A lysine on one helix of the target lies among the aromatic side chains of a nanobody, which gather around its long, positively charged arm. The target is a resolvase HTH domain-containing protein from Clostridium, possibly a single domain of it.

Target sequence: MNELDQLRKENAELKDEISRLKNRGAGRHNKFNAYQISNMKNARHKGLTYKQIAEIYNCSTSLIHKLINEK

Starting nanobody: QVQLQESGGGLVQAGGSLRLSCVASGRTISDDVMVWFRQAPGKERKFVAAILGSRTVYAESVKGRFTISRDNAKNTVHLQMNSLKPEDTAVYYCHSFSNYGSGSYWGKGTQVTVSS

Structure prediction before any mutation:
């Protein structure tokens, strides 16, 4: 694993943990990091359906639609 | 540098089976979404199957015939292809979406030819 990929993985994990800590007591907030959302957009562009993307990421089709179309 | 290397393609009669492998180097793929695409002559690349962790999803045209799997100890993804049809003839590409880095990566492809 190259050092840049390792640092990016750690950065994404830390950002997710910070988000969870900020939102404790209010329930779950955002379970996908920015790289995962970018990959959902890329997968849609490459021809996967919203349903297929939702199945692979284990979430609702509505959430995938929202995440892909969010600016 | 991430490299994906497909293997296991070849010529097979309709009804036969092949097992494709995609070995990754330069990065551990256990957290990636790994995808098989295929491209028939003169056509665009089309989705075949994807895996993330233990979750799998398939194109409708291959459901029940193809099985995607992952061997994290060998940094490898497989595509078991059963009940092959001439319509499955294509170059099969392995593709990764990294969950912690920008970019996506393609293998060079492996030819699968199914004769009647």
């Amino acid at each position: 694993m190259n050092e840049l990929d390792q640092l990016r993985k750690e950065n994404a994990e830390l950002k997710d943990e910070i988000s969870r800590l900020k939102n404790r007591g209010a329930g779950r907030h955002n379970k996908f990091n920015a790289y995962q959302i970018s990959n959902m957009k890329n997968a849609r562009h490459k021809g996967l359906t919203y349903k297929q993307i939702a199945e692979i990421y284990n979430c609702s089709t509505s959430l995938i639609h929202k995440l892909i179309n969010e600016k | 540098q991430v490299q994906l290397q497909e293997s296991g393609g070849g010529l097979v009669q309709a009804g036969g089976s092949l097992r494709l492998s995609c070995v990754a180097s330069g990065r551990t793929i256990s957290d990636d979404v790994m995808v098989w695409f295929r491209q028939a002559p003169g056509k665009e690349r089309k989705f075949v199957a994807a895996i993330l962790g233990s979750r799998t999803v398939y194109a409708e045209s291959v459901k029940g015939r193809f099985t995607i799997s992952r061997d994290n100890a060998k940094n490898t993804v497989h595509l078991q292809m059963n009940s092959l049809k001439p319509e499955d003839t294509a170059v099969y590409y392995c593709h990764s979406f990294s969950n912690y880095g920008s970019g996506s990566y393609w293998g060079k492809g492996t030819q699968v030819t199914v004769s009647s």

Every structure and outcome here is computed, so each verdict rests on a prediction and none on a measurement.

That lysine is target Lys46, met by binder Phe37, His95, Phe97 and Trp106. Framework residues Phe37 and Phe47 cover target Leu48, the binder's CDR2 loop lies along the target from Gln52 to Asn58, and its CDR3 loop hydrogen-bonds to target Asn39. Each mutant is made from the running best, initially this design, and compared with it.

## Mutant 1: position 104

The CDR3 replacement p.Ser104Gly leaves predicted affinity about the same and is not kept. Serine only grazes target Lys46, and glycine makes no lasting contact, so the hydroxyl appears to contribute little.

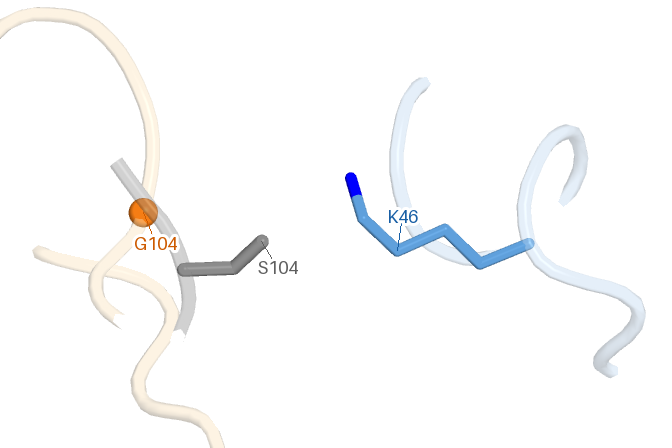
The replacement p.Ser104Gly beside target Lys46, with the old side chain gray, the new residue orange and the target blue. Throughout, dashed lines are the polar contacts of just the one model drawn; a bond that most other predictions lack is treated as absent in the text.

## Mutant 2: position 28

With p.Thr28Glu in CDR1, the modelled interface is essentially unchanged, and threonine stays. Neither residue holds a steady contact with the target, so the added negative charge apparently finds no partner.

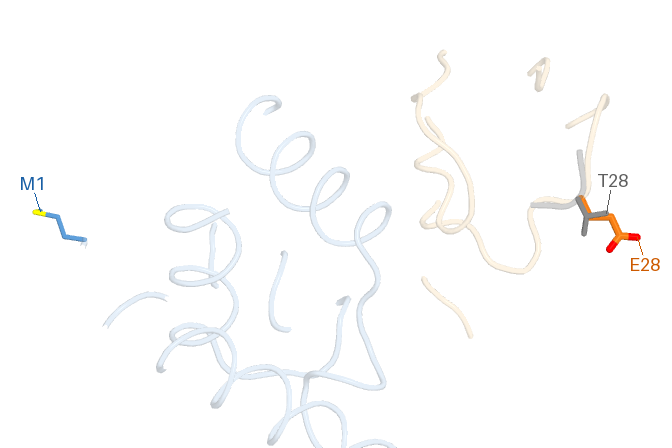
The replacement p.Thr28Glu, with target Met1.

## Mutant 3: positions 50 and 52

Combining p.Ala50Phe and p.Leu52Ser in CDR2 brings a large predicted loss. In the running best, binder Ala50 brushes target Ile56, while Leu52 rests against target Ile56 and Tyr57. The mutant cannot be placed reliably, so its contacts are unknown. A phenyl ring may crowd the space of a methyl group, and serine may leave the nonpolar patch uncovered, but the two effects cannot be separated.

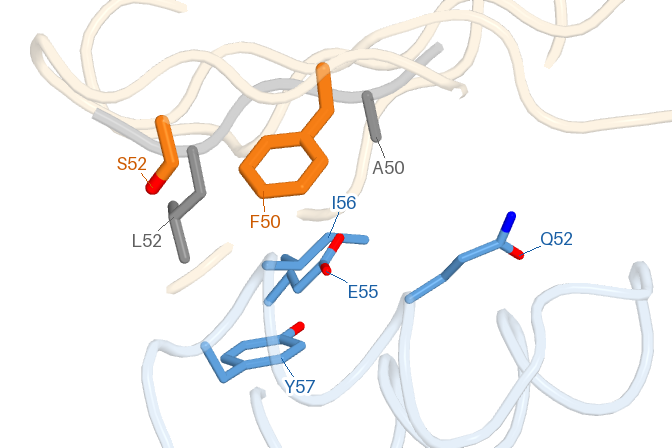
The replacements p.Ala50Phe and p.Leu52Ser, with target Gln52, Glu55, Ile56 and Tyr57.

## Mutant 4: positions 52 and 100

A mutant carrying p.Leu52Ile in CDR2 and p.Tyr100Ala in CDR3 is predicted to bind more weakly. Isoleucine keeps leucine's contact with target Ile56 but loses target Tyr57. Alanine gives up tyrosine's packing against target Lys9 and merely skims target Tyr35. Binder Val33 now reaches target Ile56, apparently too little compensation. Either replacement could be responsible, and neither is kept.

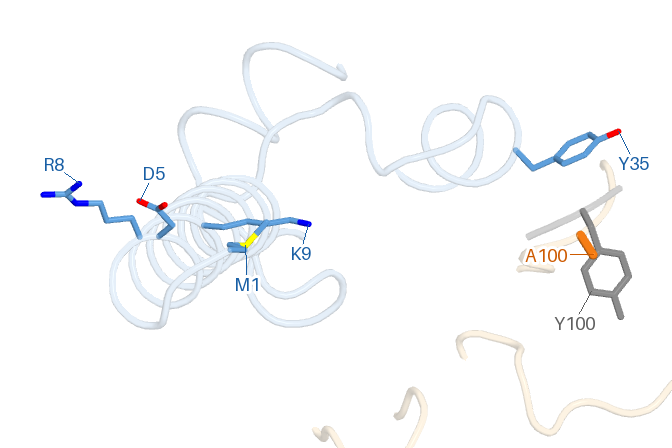
The replacement p.Tyr100Ala, with target Arg8, Lys9 and Tyr35 among the residues drawn.

## Mutant 5: positions 98 and 104

When CDR3 takes both p.Ser98Asp and p.Ser104Asp, the modelled interface improves, and this mutant becomes the running best. Binder Asp98 retains the backbone hydrogen bond to target Asn39 and adds a salt bridge to target Arg8. Binder Asp104 turns a glancing contact with target Lys46 into a salt bridge, and Asn99 gains a hydrogen bond to target Tyr57. Pairing carboxylates with basic side chains is the likely benefit, though the share of each aspartate is unknown.

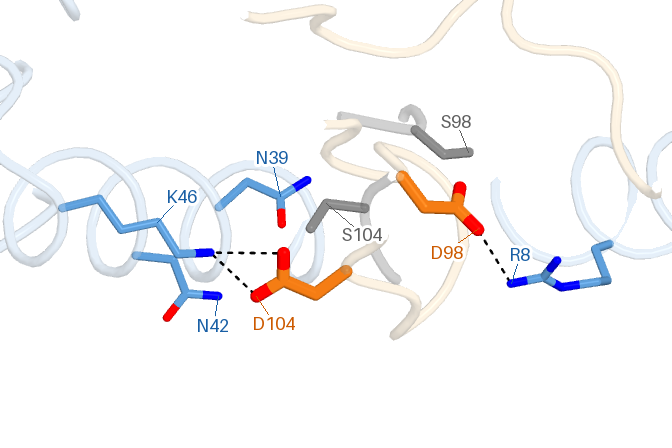
The replacements p.Ser98Asp and p.Ser104Asp, with target Arg8, Asn39, Asn42 and Lys46.

## Mutant 6: position 101

After p.Gly101Ile in CDR3, predicted affinity decreases. Glycine lightly touches target Arg8 and Tyr35, whereas isoleucine finds no stable partner. Binder Asn99 loses its hydrogen bonds to target Asn33 and Tyr57, although Asp104 gains one to target Asn42. A branched, hydrophobic side chain probably disturbs a loop shape that glycine permits, so the cost shows up at a neighbour.

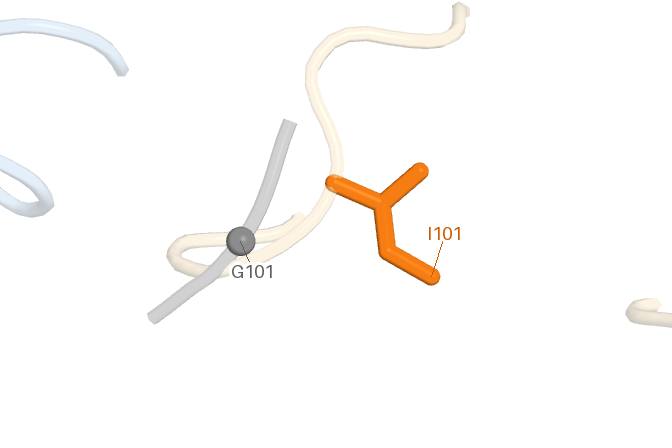
The replacement p.Gly101Ile, with the earlier binder laid onto the new pose.

## Mutant 7: position 30

In CDR1, p.Ser30Val produces neither a predicted gain nor a loss and is set aside. Neither the polar serine nor the nonpolar valine engages the target steadily, which fits the indifference.

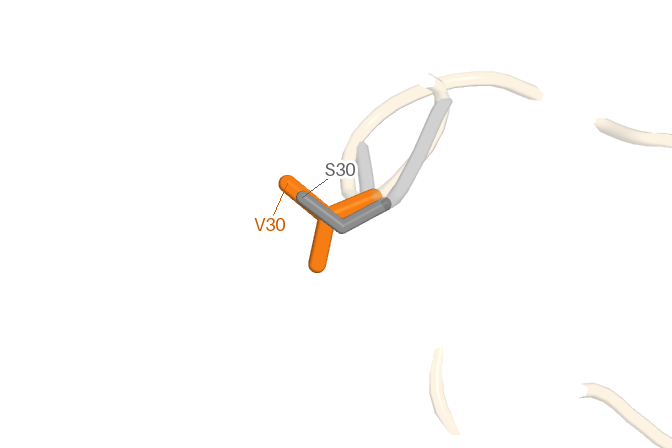
The replacement p.Ser30Val, with the earlier binder superimposed on the new pose.

## Mutant 8: position 97

The CDR3 mutant p.Phe97Met is predicted to bind more tightly and takes over as the running best. Phenylalanine lies against target Asn39, Asn42, Ala43 and Lys46, while methionine packs only against target Asn39. The contacts therefore do not explain the result. Possibly a flexible chain fits this largely polar helix face with less strain than a rigid ring.

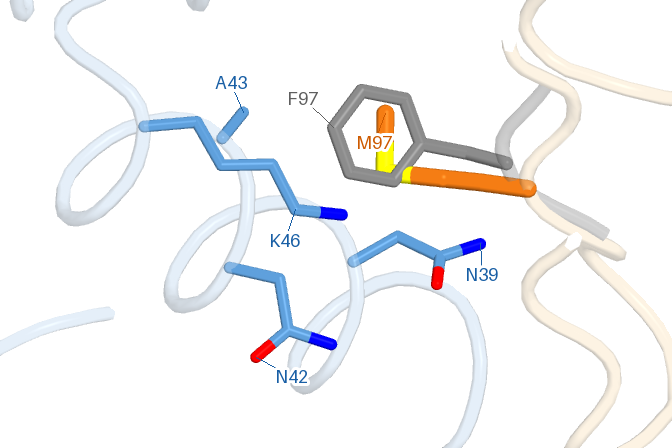
The replacement p.Phe97Met, with target Asn39, Asn42, Ala43 and Lys46.

## Mutant 9: positions 57 and 99

With p.Val57Ala in CDR2 and p.Asn99Glu in CDR3, predicted affinity increases, and both are carried forward. Alanine still meets target Gln52 but gives up valine's contacts with target Glu55 and Ile56. Glutamate preserves asparagine's hydrogen bonds to target Asn33, Asn39 and Tyr57 and its packing against target Gln36. It also adds a hydrogen bond to that glutamine and packs against the tyrosine.

A longer side chain ending in a carboxylate plausibly suits these amide and hydroxyl donors, although neither replacement is tested alone. The predicted gain comes even though binder Val33 leaves target Tyr57 and binder Lys63 approaches the like charge of target Lys51.

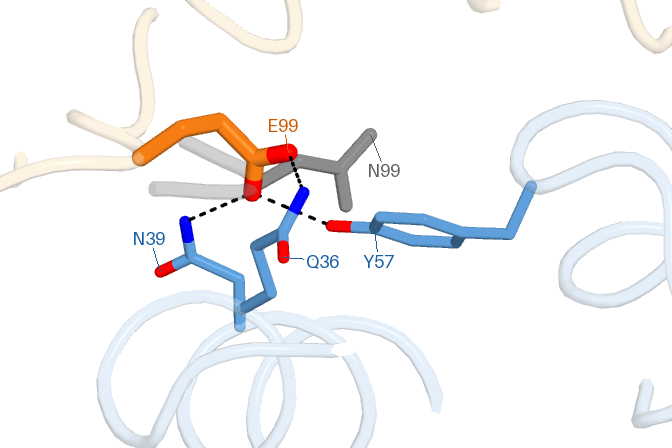
The replacement p.Asn99Glu, with target Gln36, Asn39 and Tyr57.

## Mutant 10: position 56

Introducing p.Thr56Val into CDR2 leaves the modelled interface much as it is, and the running best stands. These similarly shaped residues both skim target Glu55 and Ile56, so exchanging a hydroxyl for a methyl seems to matter little.

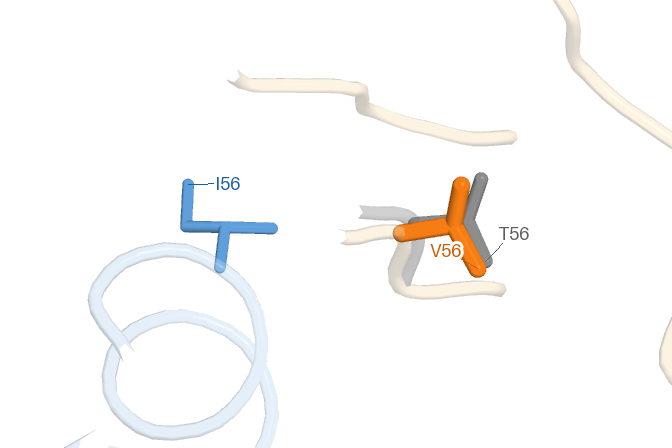
The replacement p.Thr56Val beside target Ile56.

## Mutant 11: positions 58 and 103

On adding p.Tyr58Glu in CDR2 and p.Gly103Gln in CDR3, the modelled interface deteriorates sharply. Binder residue 58 keeps its backbone hydrogen bond to target Gln52, and residue 103 has no steady contact before or after. Binder Glu99 does lose its backbone bond to target Asn33, but that hardly explains so large an effect. The tyrosine or the glycine may help maintain the binder's own shape.

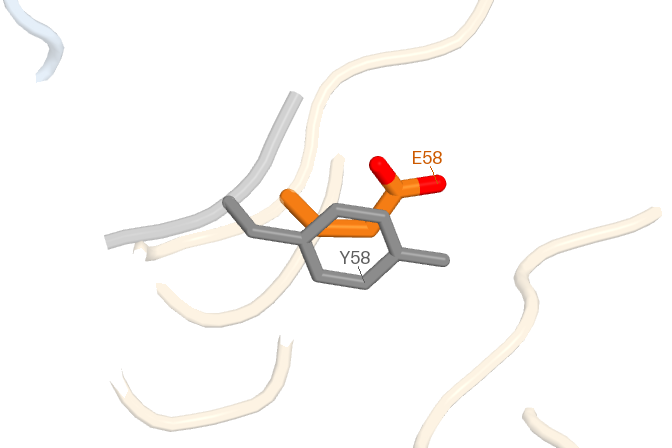
Close-up of the replacement p.Tyr58Glu.

## Mutant 12: positions 52 and 101

Together, p.Leu52Phe and p.Gly101Phe give a binder predicted to bind far more weakly. Binder Phe52 covers target Ile56 and Tyr57 as leucine does, while Phe101 loses glycine's light touch on target Tyr35. Binder Met97 moves from target Asn39 to Ala43, and Glu99 loses its hydrogen bonds to target Asn33 and Asn39. New packing of binder Val33 and Ala57 against target Ile56 does not compensate. The resemblance to p.Gly101Ile suggests a disturbed CDR3, though Phe52 may contribute.

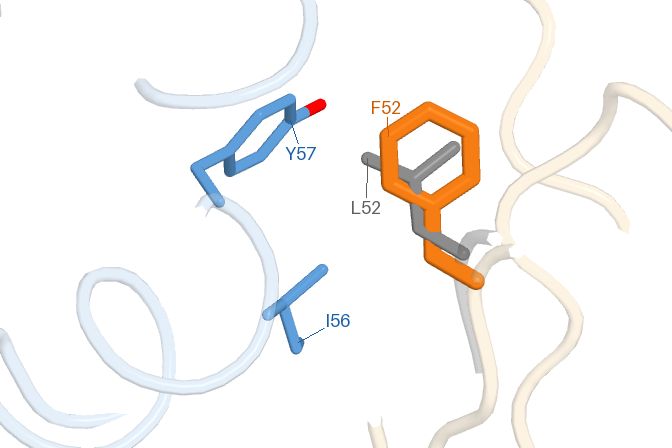
The replacement p.Leu52Phe, with target Ile56 and Tyr57.

## Mutant 13: positions 52 and 101 again

With p.Leu52Arg and p.Gly101Asn, predicted affinity holds about level, and neither is adopted. Arginine preserves the packing against target Ile56 and Tyr57, presumably through its aliphatic stem, and hydrogen-bonds to the backbone of that isoleucine. Asparagine grazes target Tyr35 as glycine does. Binder Glu99 loses its bond to target Gln36, while Thr28 and Tyr100 reach target Met1 and Glu13, respectively. Asparagine can adopt some backbone angles typical of glycine, which may explain its tolerance here.

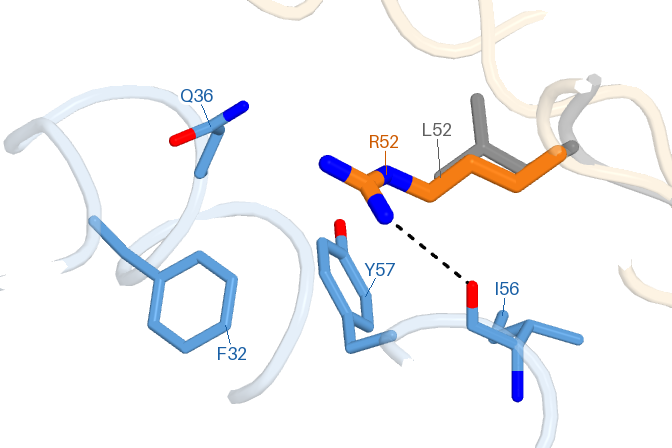
The replacement p.Leu52Arg, with target Phe32, Gln36, Ile56 and Tyr57.

## Mutant 14: positions 50 and 100

The pair p.Ala50Trp and p.Tyr100Trp causes a large predicted loss. In the running best, binder Ala50 sits against target Ile56, and Tyr100 brushes target Asn33 and Tyr35. No dependable arrangement emerges for the mutant complex. Both mutants with an aromatic residue at position 50 end this way, suggesting that space there is tight, although each carries another replacement.

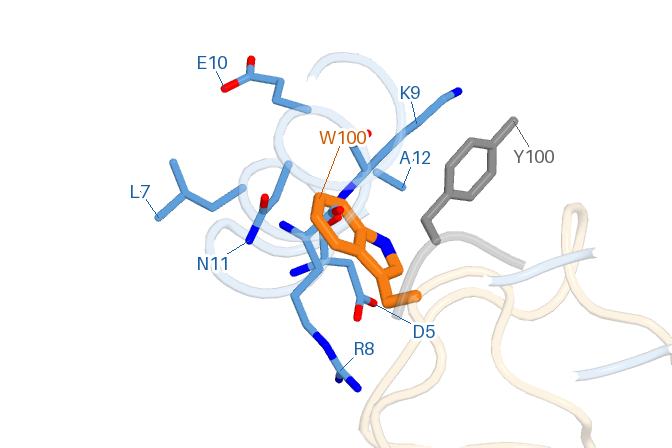
The replacement p.Tyr100Trp laid onto the earlier pose, with target Asp5 and Leu7 through Ala12.

## Mutant 15: positions 56 and 100

Pairing p.Thr56Val with p.Tyr100His makes no appreciable difference to predicted affinity, so the running best remains. Binder residue 56 still skims target Glu55 and Ile56, and histidine, like tyrosine, lightly touches target Asn33 and Tyr35. Since p.Thr56Val is neutral alone, histidine appears to be an adequate substitute at this edge of the interface.

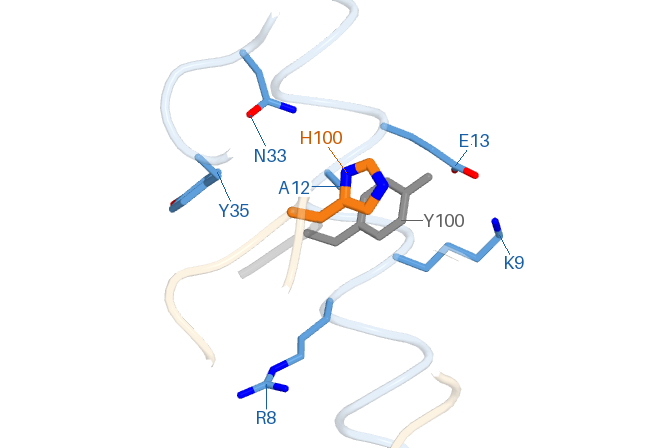
The replacement p.Tyr100His, with target Arg8, Lys9, Ala12, Glu13, Asn33 and Tyr35.

## Mutant 16: positions 99 and 103

When CDR3 receives p.Glu99Tyr and p.Gly103Asn, the modelled interface deteriorates. Tyrosine hydrogen-bonds to target Asn33 and, through its backbone, to target Asn39, but loses glutamate's hold on target Gln36 and Tyr57. Binder residue 103 remains without a steady partner. Binder Met97 shifts from target Asn39 to Asn42 and Ala43, and Tyr100 meets target Arg8. The ring probably fits the polar cluster less well than a carboxylate, though losing Gly103 may also matter.

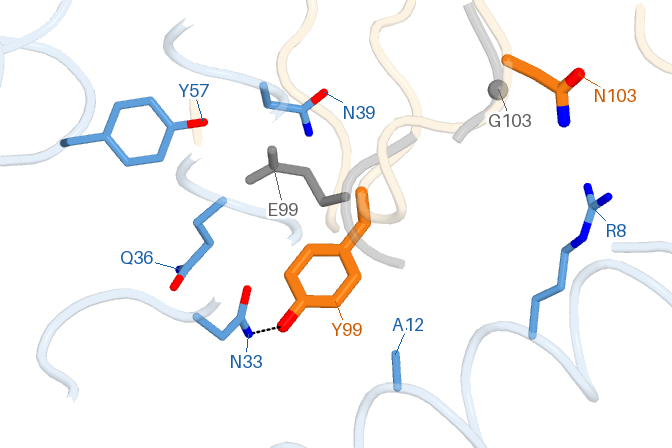
The replacements p.Glu99Tyr and p.Gly103Asn, with target residues including Asn33, Gln36, Asn39 and Tyr57.

## Mutant 17: position 59

The single CDR2 replacement p.Ala59Asp results in a predicted loss. Both residues make only marginal contact with target Gln52, while over in CDR3, Glu99 loses its hydrogen bond to target Gln36. The local contacts offer no clear cause, but the new carboxylate gains no salt bridge and may be costly to place beside the interface.

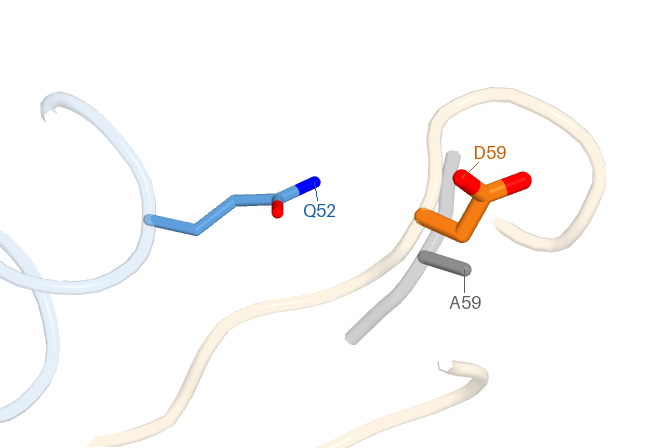
The replacement p.Ala59Asp beside target Gln52.

## Mutant 18: positions 31 and 98

With p.Asp31Tyr in CDR1 and p.Asp98Gly in CDR3, predicted affinity decreases. Binder residue 31 has no lasting contact in either form, whereas Gly98 loses aspartate's backbone hydrogen bond to target Asn39. The binder shifts on the target: Met97 trades target Asn39 for Ala43, and Glu99 settles against target Tyr35 while losing its bonds to target Asn33 and Gln36. Glycine may make the loop too mobile, but an effect of Tyr31 cannot be excluded.

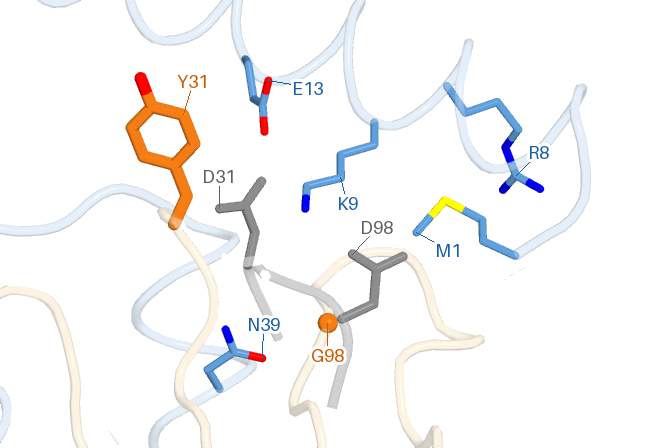
The replacements p.Asp98Gly and p.Asp31Tyr, with target Met1, Arg8, Lys9, Glu13 and Asn39.

## What the target favors

The best design overall is mutant 9, which accumulates p.Val57Ala, p.Phe97Met, p.Ser98Asp, p.Asn99Glu and p.Ser104Asp. Its interface is modelled with confidence, and it is predicted to bind far more tightly than the starting nanobody.

Final sequence: QVQLQESGGGLVQAGGSLRLSCVASGRTISDDVMVWFRQAPGKERKFVAAILGSRTAYAESVKGRFTISRDNAKNTVHLQMNSLKPEDTAVYYCHSMDEYGSGDYWGKGTQVTVSS

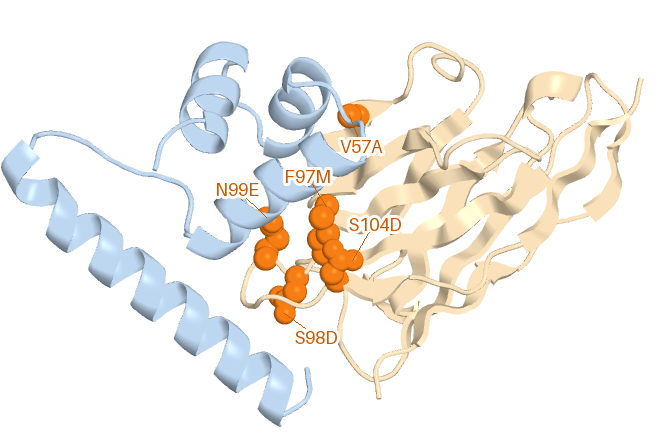
The final complex, with the target pale blue, the binder pale orange and the side chains that differ from the start as orange spheres.

The predictions favor a binder that surrounds target Lys46 with Phe37, His95 and Trp106 and answers its charge with Asp104, while Phe37 and Phe47 cover target Leu48. These aromatic residues are never varied, so their role is inferred from contacts alone. Facing target Asn33, Gln36, Asn39 and Tyr57, the favored CDR3 has a flexible methionine at 97, an aspartate at 98 that bonds through its backbone, and a glutamate at 99 that accepts hydrogen bonds. The salt bridge from Asp98 to target Arg8 does not persist in the final model.

Along target Gln52, Ile56 and Tyr57, the favored CDR2 has small residues at 50 and 57, with a side chain at 52, leucine or possibly arginine, that spans the isoleucine and tyrosine. Binder positions 28, 30 and 56 tolerate the replacements tried, and position 100 accepts histidine.

The predictions disfavor bulky hydrophobic residues at binder position 101 and aspartate at 59. On the less certain evidence of paired replacements, they also argue against aromatic residues at 50 or 99, glycine at 98, and giving up Tyr58 or Gly103. Many of the predicted losses coincide with broken hydrogen bonds at binder residue 99, so a replacement anywhere is best checked for its effect on that network.